Mutating a nanobody against a Bacillales adhesin domain

The nanobody covers a patch of strands and loops on an adhesin domain-containing protein from Bacillales, where exposed aromatic side chains lie among glycines and charged residues. All structures and binding effects here are computed rather than measured.

Target sequence: MMALHPPKTLYKFPMGAINNPVVVKNITAAGLEELYIDVNILGNLLICFDAESSATVVSAGEEHLLPERIERVERSLVIEGRNMGTYFRHRQKQKILTEIHLPLQTKVNASFMAGVIILNGGEGDVDIKGQFGEVAGITHSKNVNISLRGGDVSLNELSGKASLNISFGSATLGWKELRGTEQVNIHCGFGGVDLLLPSHITPIEEHGGLFKKKKIATLSGTTIHATVGFGGLDVLNWDLEGSDEK

Starting nanobody: QVQLQESGGGLVQAGGSLRLSCATSTHLFSRYAVAWFRQAPGKEREFVAVLFFSGGITDYANSVKNRFTISRDNAKNTVYLQMNSLKPEDTAVYYCAAFLLRRGGGVKVEDLNWGQGTQVTVSS

Modelled complex:
């Protein structure tokens, strides 16, 4: 079985991957609290949480697919997209690529019909609702809420609270450590869930009924509750894949 | 790459019926799903129905359950949305979209395609 865990390293677009940007925005970061996204076609979005004085948005792709609005409104960076069905017969010739740099504590509130969000760190709340897509990367958020109708979630270095609801697709979730504050609920209808735990954690498993369930608890207070309607539900030791530079 | 064309929209009185068609440019295999979405002016886009070709599994938004039926005719490369007992709040542009399922159940976003939409207007 390939790809048994979330990415270990921060995802990054290669330097120069956005060679011909259509959008370049530099926004004052002081007082910025939120990235708000409401688009139909998101494309591939990379979010880095490394901005200090200035937040940036750089985007390329087919012009008629790019967001109509990218601006700061009070404490929010707002990205609102096009209604593709109102404007065009539509054929995608070129992928939308967007790279955003935000302060460490900026929360993410995203809604999209189709797209991929890659998180490179960040400590603010994450709330993502997609119809079809993927959420991947590394997040240090203390409160993660993700809903997908179809697609995959692959997140590593999780902490705190997380709630995932995936109707058709899979979740691969990893923890470097469990601090006793984690309260995690994962529901996958059709697909699978892989939980990657530190090697010293022995899960307390609960099985029964028509649905696969696992409940993982630790003496320090962590709870992880996962349910899969149809598919696999596995718990694996994280550091069994200690070197994956291959 | 799959191209989609919606048709079948129009003006209908409340309580009436319409059948929307989503013609695809190529034969869709068991790894595909086709979904219908809608959007009314000034409102958020809304999921309506999906048909997963493997197993023929369907799912519906609560607002349309028991009134709308999604189906397919493989010989004609067409997916249908039968809409019965229409209400004024069903007024919207309706879009179909096709997407590929990963073998593990996920979705390949890069293969997502959708059409231009077809207007449905339900008069009271």

Numbering runs sequentially along each chain, without an antibody scheme. At the start, the binder's A35, F37, F99 and V107 gather around the target's F132. In CDR2, F52 and I57 meet the target's F168 and F190, and D59 forms a salt bridge with its R149. Each candidate adds mutations to the incumbent, the best binder so far.

The first candidate carries F52V and R102Q, and predicted affinity is about the same. Valine at 52 still reaches the target's F168, as does the binder's V50 now, perhaps making up for the missing ring. Glutamine at 102 in CDR3 gives up the salt bridge to the target's D152, which suggests that this pairing is dispensable. Neither mutation is kept.

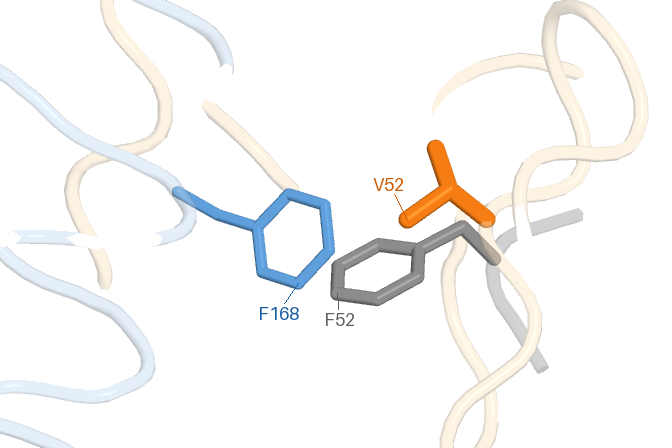
F52V beside the target's F168, with the old side chain gray, the new one orange and target residues blue. In every panel, a dashed line is a polar contact in that particular model; the text goes by what most predictions agree on, which may be fewer bonds.

Judged against the incumbent, D111P with L112M in CDR3 improves predicted binding. D111 had no steady contact, and proline only grazes the target's A114. Methionine at 112 trades leucine's packing on A114 for light contact with the target's R91 and Q92, while the binder's R45 gains a hydrogen bond to the target's S111. These contacts explain little, though proline may stiffen the loop. Both mutations are carried forward.

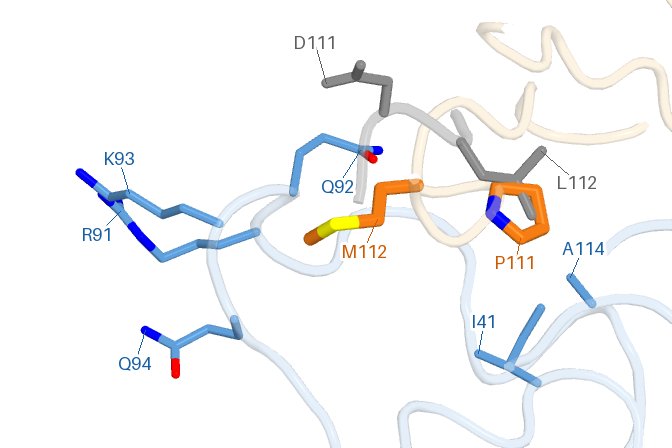
L112M and D111P near the target's R91, Q92 and A114, with the old binder laid onto the new pose.

Once F29D and V50A are introduced, the modelled interaction strengthens. Position 29 in CDR1 makes no steady contact either way. Alanine at 50 largely withdraws from the target's F132, while the binder's F52 gains the target's G150 and D59 gains a hydrogen bond to its S167. A smaller side chain may let CDR2 settle closer. Both mutations join the incumbent.

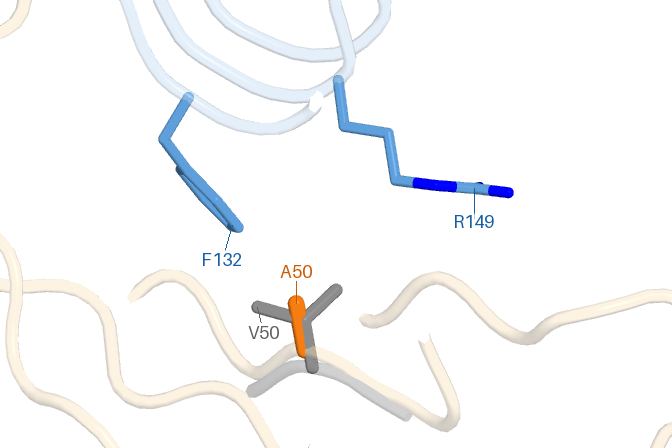
V50A with the target's F132 and R149.

Next come F52L and V107Y, and predicted affinity is far worse. The model cannot place this binder reliably, so only the old contacts offer clues. F52 lay against the target's F132, G150 and F168, and V107 against its F132 and G133. Leucine lacks a flat face, and tyrosine may crowd the valine's spot. Both are dropped.

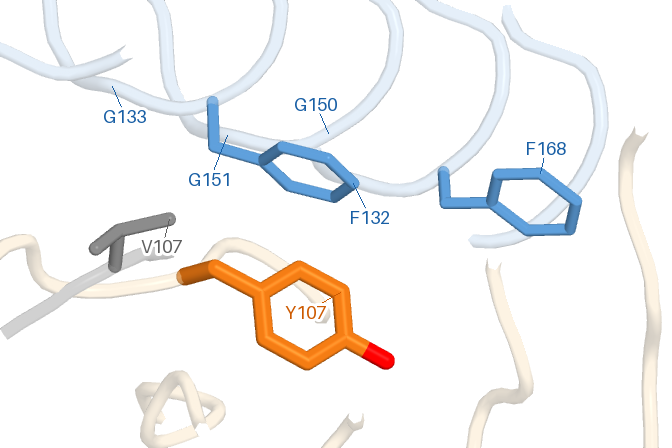
V107Y with the target's F132, G133 and F168.

Compared with the incumbent, F52Y with G106Y diminishes predicted binding. Tyrosine at 52 keeps the target's F132 and F168 but loses G150, and the binder's D59 loses its hydrogen bond to the target's S167. The added hydroxyl may nudge CDR2 outward. Position 106, which only brushed the target's D152, now rests on its V116 and E134, but the pair is discarded despite this added contact.

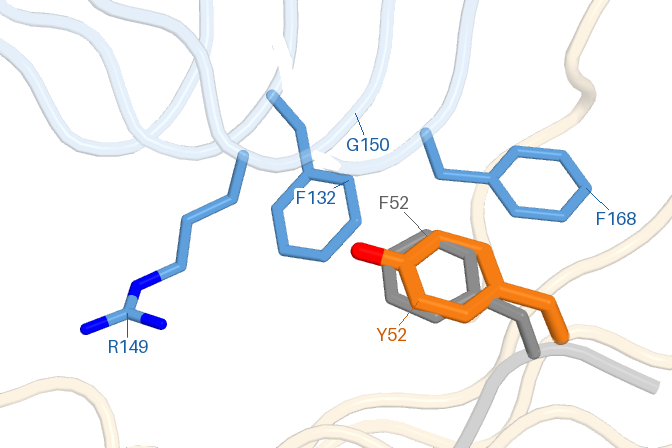
F52Y among the target's F132, G150 and F168.

With I57Y and F99W in place, the computed interaction weakens sharply, and no dependable complex emerges. I57 had rested on the target's F190, and F99, in CDR3, on its F132. Both replacements are bulkier and may not fit, although either could be responsible. The incumbent stands.

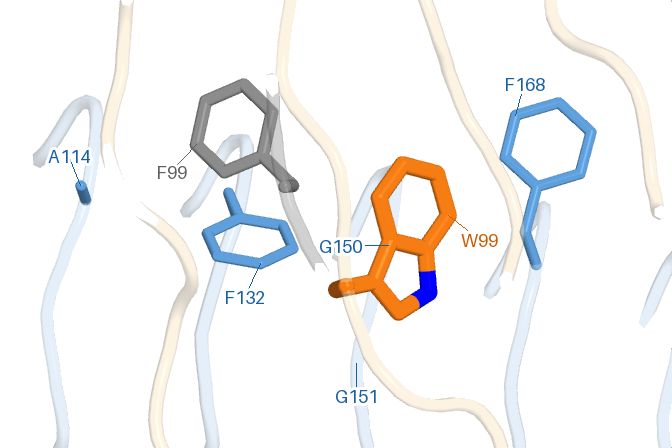
F99W with the target's A114, F132 and F168.

The next candidate combines D59N and F99Y, and predicted affinity falls steeply. Its placement is uncertain. Asparagine cannot reproduce the aspartate's salt bridge to the target's R149, and tyrosine brings a hydroxyl to a greasy contact with its F132. Either could be costly, and neither is kept.

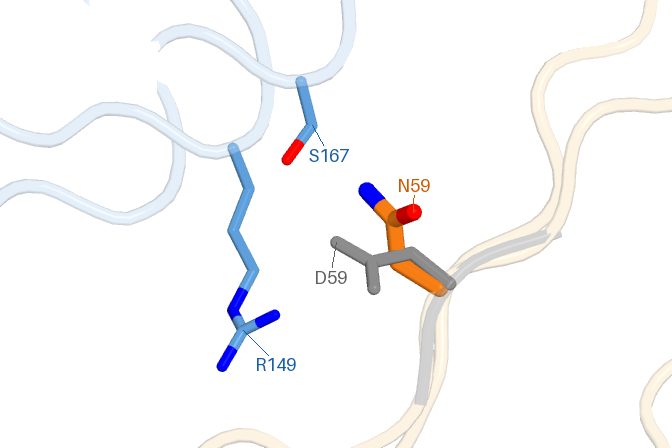
D59N with the target's R149 and S167, the variant laid onto the earlier design's pose.

Set against the incumbent, F52D, F99L and G104I give greatly diminished predicted binding. Again the model finds no trustworthy arrangement. Aspartate puts a charge where a ring lay between the target's F132 and F168, a likely penalty. Leucine reshapes the contact with F132, and isoleucine restricts a flexible CDR3 position that grazed the target's D152. All three are set aside.

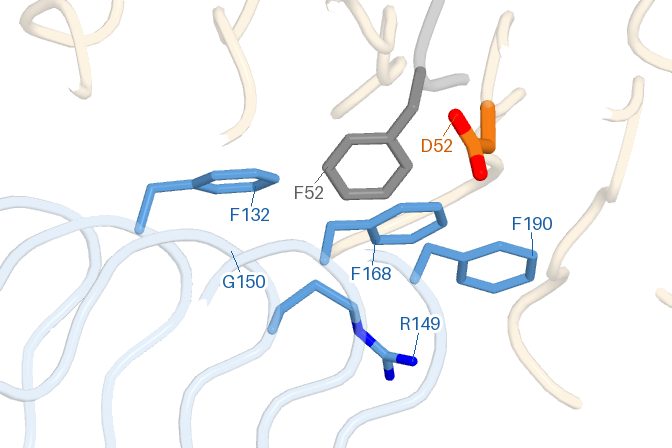
F52D among the target's F132, G150 and F168.

When L101Y and P111A are introduced, the modelled interaction becomes much weaker, with no reliable docking. L101 in CDR3 had packed against the target's F168, whereas P111 only skimmed its Q92. A ring may be too large at 101, or alanine may loosen the loop. The incumbent remains.

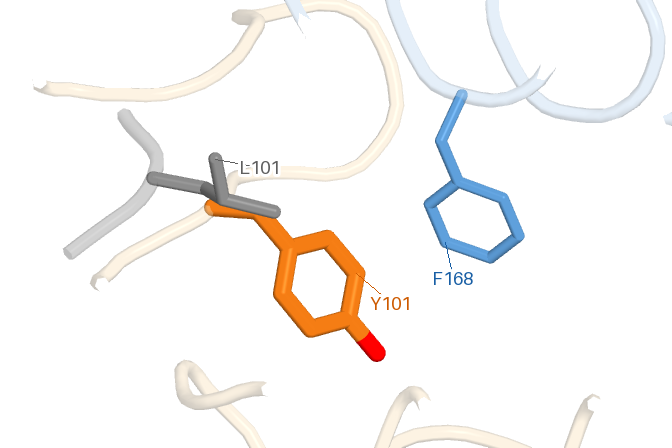
L101Y beside the target's F168.

Another candidate pairs F52Y with F99Y, and predicted affinity is far lower. Its position on the target is unresolved. Both original rings touched the target's F132, and each now carries a hydroxyl that is costly to bury. F52Y still gave a defined complex alongside G106Y, so suspicion leans toward F99Y. The pair is dropped.

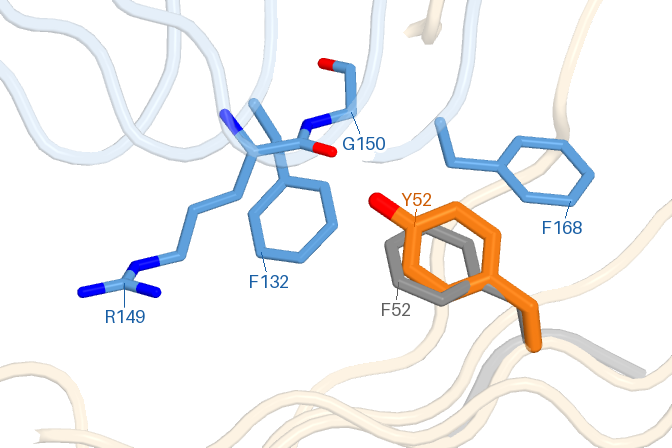
F52Y with the target's F132, G150 and F168, the variant laid onto the earlier design's pose.

Judged against the incumbent, V34M, S54E and F99V confer improved predicted binding. Valine at 99 keeps contact with the target's F132. In CDR2, glutamate at 54 lies against the target's F168, which serine scarcely reached. Position 34 in CDR1 still has no steady contact. The binder shifts, bringing M112 onto the target's M113 and F132 and taking Y95 and W114 off its F88. Candidates with tryptophan, tyrosine or leucine at 99 all fared poorly, so compact valine may suit this space, though it is never tested alone. All three mutations are carried forward.

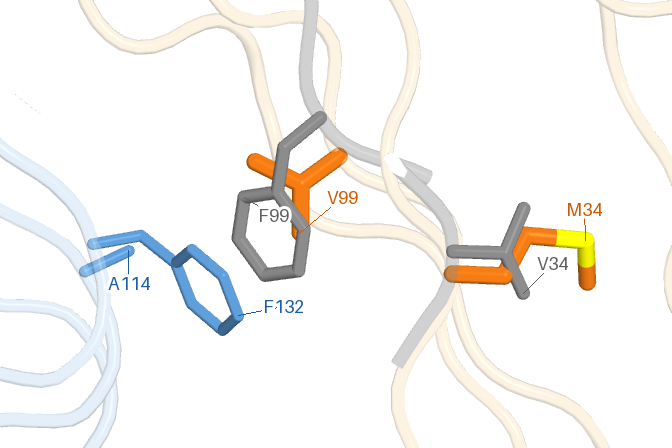
F99V and V34M with the target's A114 and F132.

Once V107I and P111L are added, the predicted interaction strengthens. The binder shifts again, and residue 107 moves from the target's E134 to its F168, G169 and S170. Its backbone hydrogen-bonds to S170, a partner the binder's R103 loses. Residue 111 leaves the target's K93 for F88, a natural match for leucine, and the binder's K108 forms a salt bridge with the target's E134. CDR3 appears to seat better, and both mutations are kept.

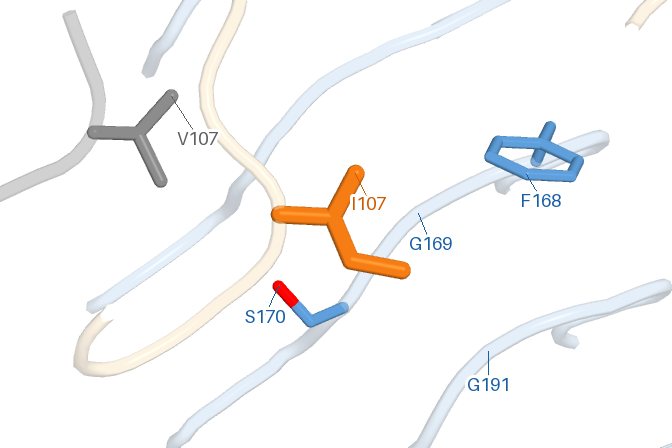
V107I with the target's F168, G169 and S170, the old binder laid onto the new pose.

The following candidate carries L101F and V109M, and predicted affinity is much worse. Residue 101 leaves the target's F168 for F132, G150 and G151, while 109 exchanges the target's Y87 for A114. As the binder shifts, I107 loses the target's F168, and D59 loses packing against its R149 and S167. Both candidates with a ring at 101 fare badly, which hints at a size limit. The incumbent stays.

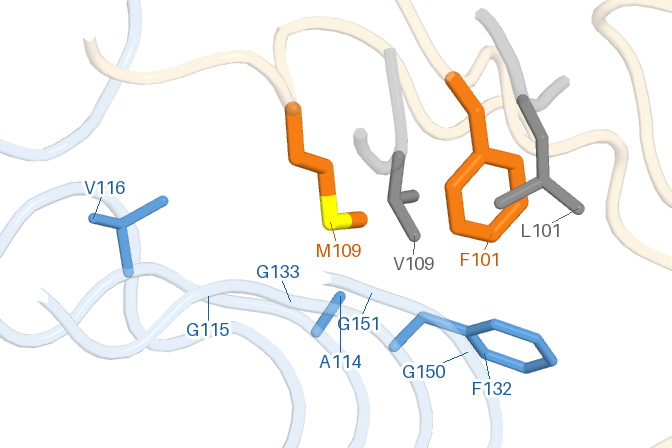
V109M and L101F with the target's A114, F132, G150 and G151.

Relative to the incumbent, R103V with L111P sharply diminishes predicted binding. Arginine at 103 just reached the target's F190, and valine only brushes its D152 and F168 to S170. Proline still meets the target's F88, but the binder moves: E44 loses a salt bridge to the target's R82, F47 leaves its F132 and I107 leaves its F168. Earlier improved designs carried proline here, so the cause may be R103V or the reseated loop. Neither mutation is kept.

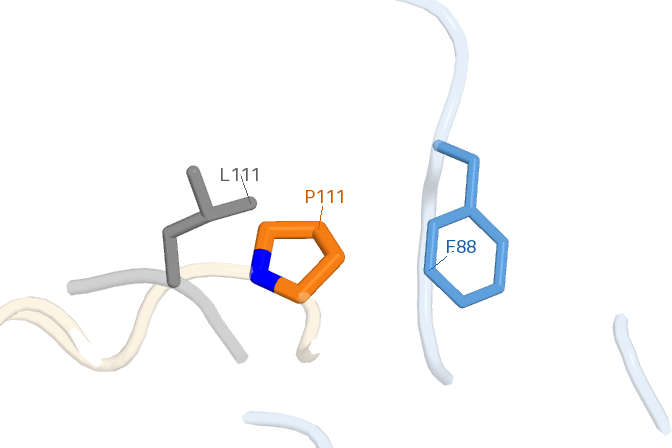
L111P beside the target's F88, with the old binder laid onto the new pose.

The best design overall carries F29D, V34M, V50A, S54E, F99V, V107I, D111L and L112M. It is predicted to bind far better than the starting nanobody, and its interface is modelled with confidence.

Final nanobody: QVQLQESGGGLVQAGGSLRLSCATSTHLDSRYAMAWFRQAPGKEREFVAALFFEGGITDYANSVKNRFTISRDNAKNTVYLQMNSLKPEDTAVYYCAAVLLRRGGGIKVELMNWGQGTQVTVSS

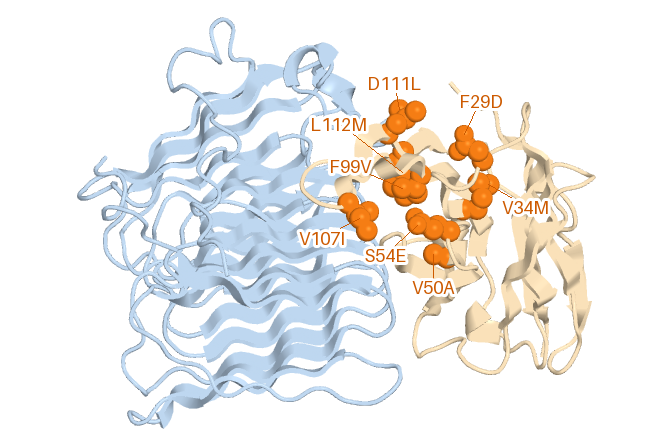
The final complex, with the target pale blue, the binder pale orange and side chains that differ from the start as orange spheres.

The predictions favor a close, nonpolar fit around two target rings. The target's F132 is surrounded by the binder's A35, F37, F47, F52, V99, V109 and M112, and its F168 by F52, I57, L101, I107 and the stem of E54. Phenylalanine at 52 bridges the two, alongside a small residue at 50, with aliphatic side chains favored at 99, 101 and 107. The binder's L111, M112 and W114 cover the target's loop from M84 to F88. Around this core, the favored design pairs binder D59 with target R149, K108 with E134, E110 with R89 and E44 with R82.

The predictions argue against tyrosine or tryptophan at 99, rings at 101 or 107, a hydroxyl or charge at 52, and losing the charge at 59. Because every candidate changes several positions, these preferences remain inferences.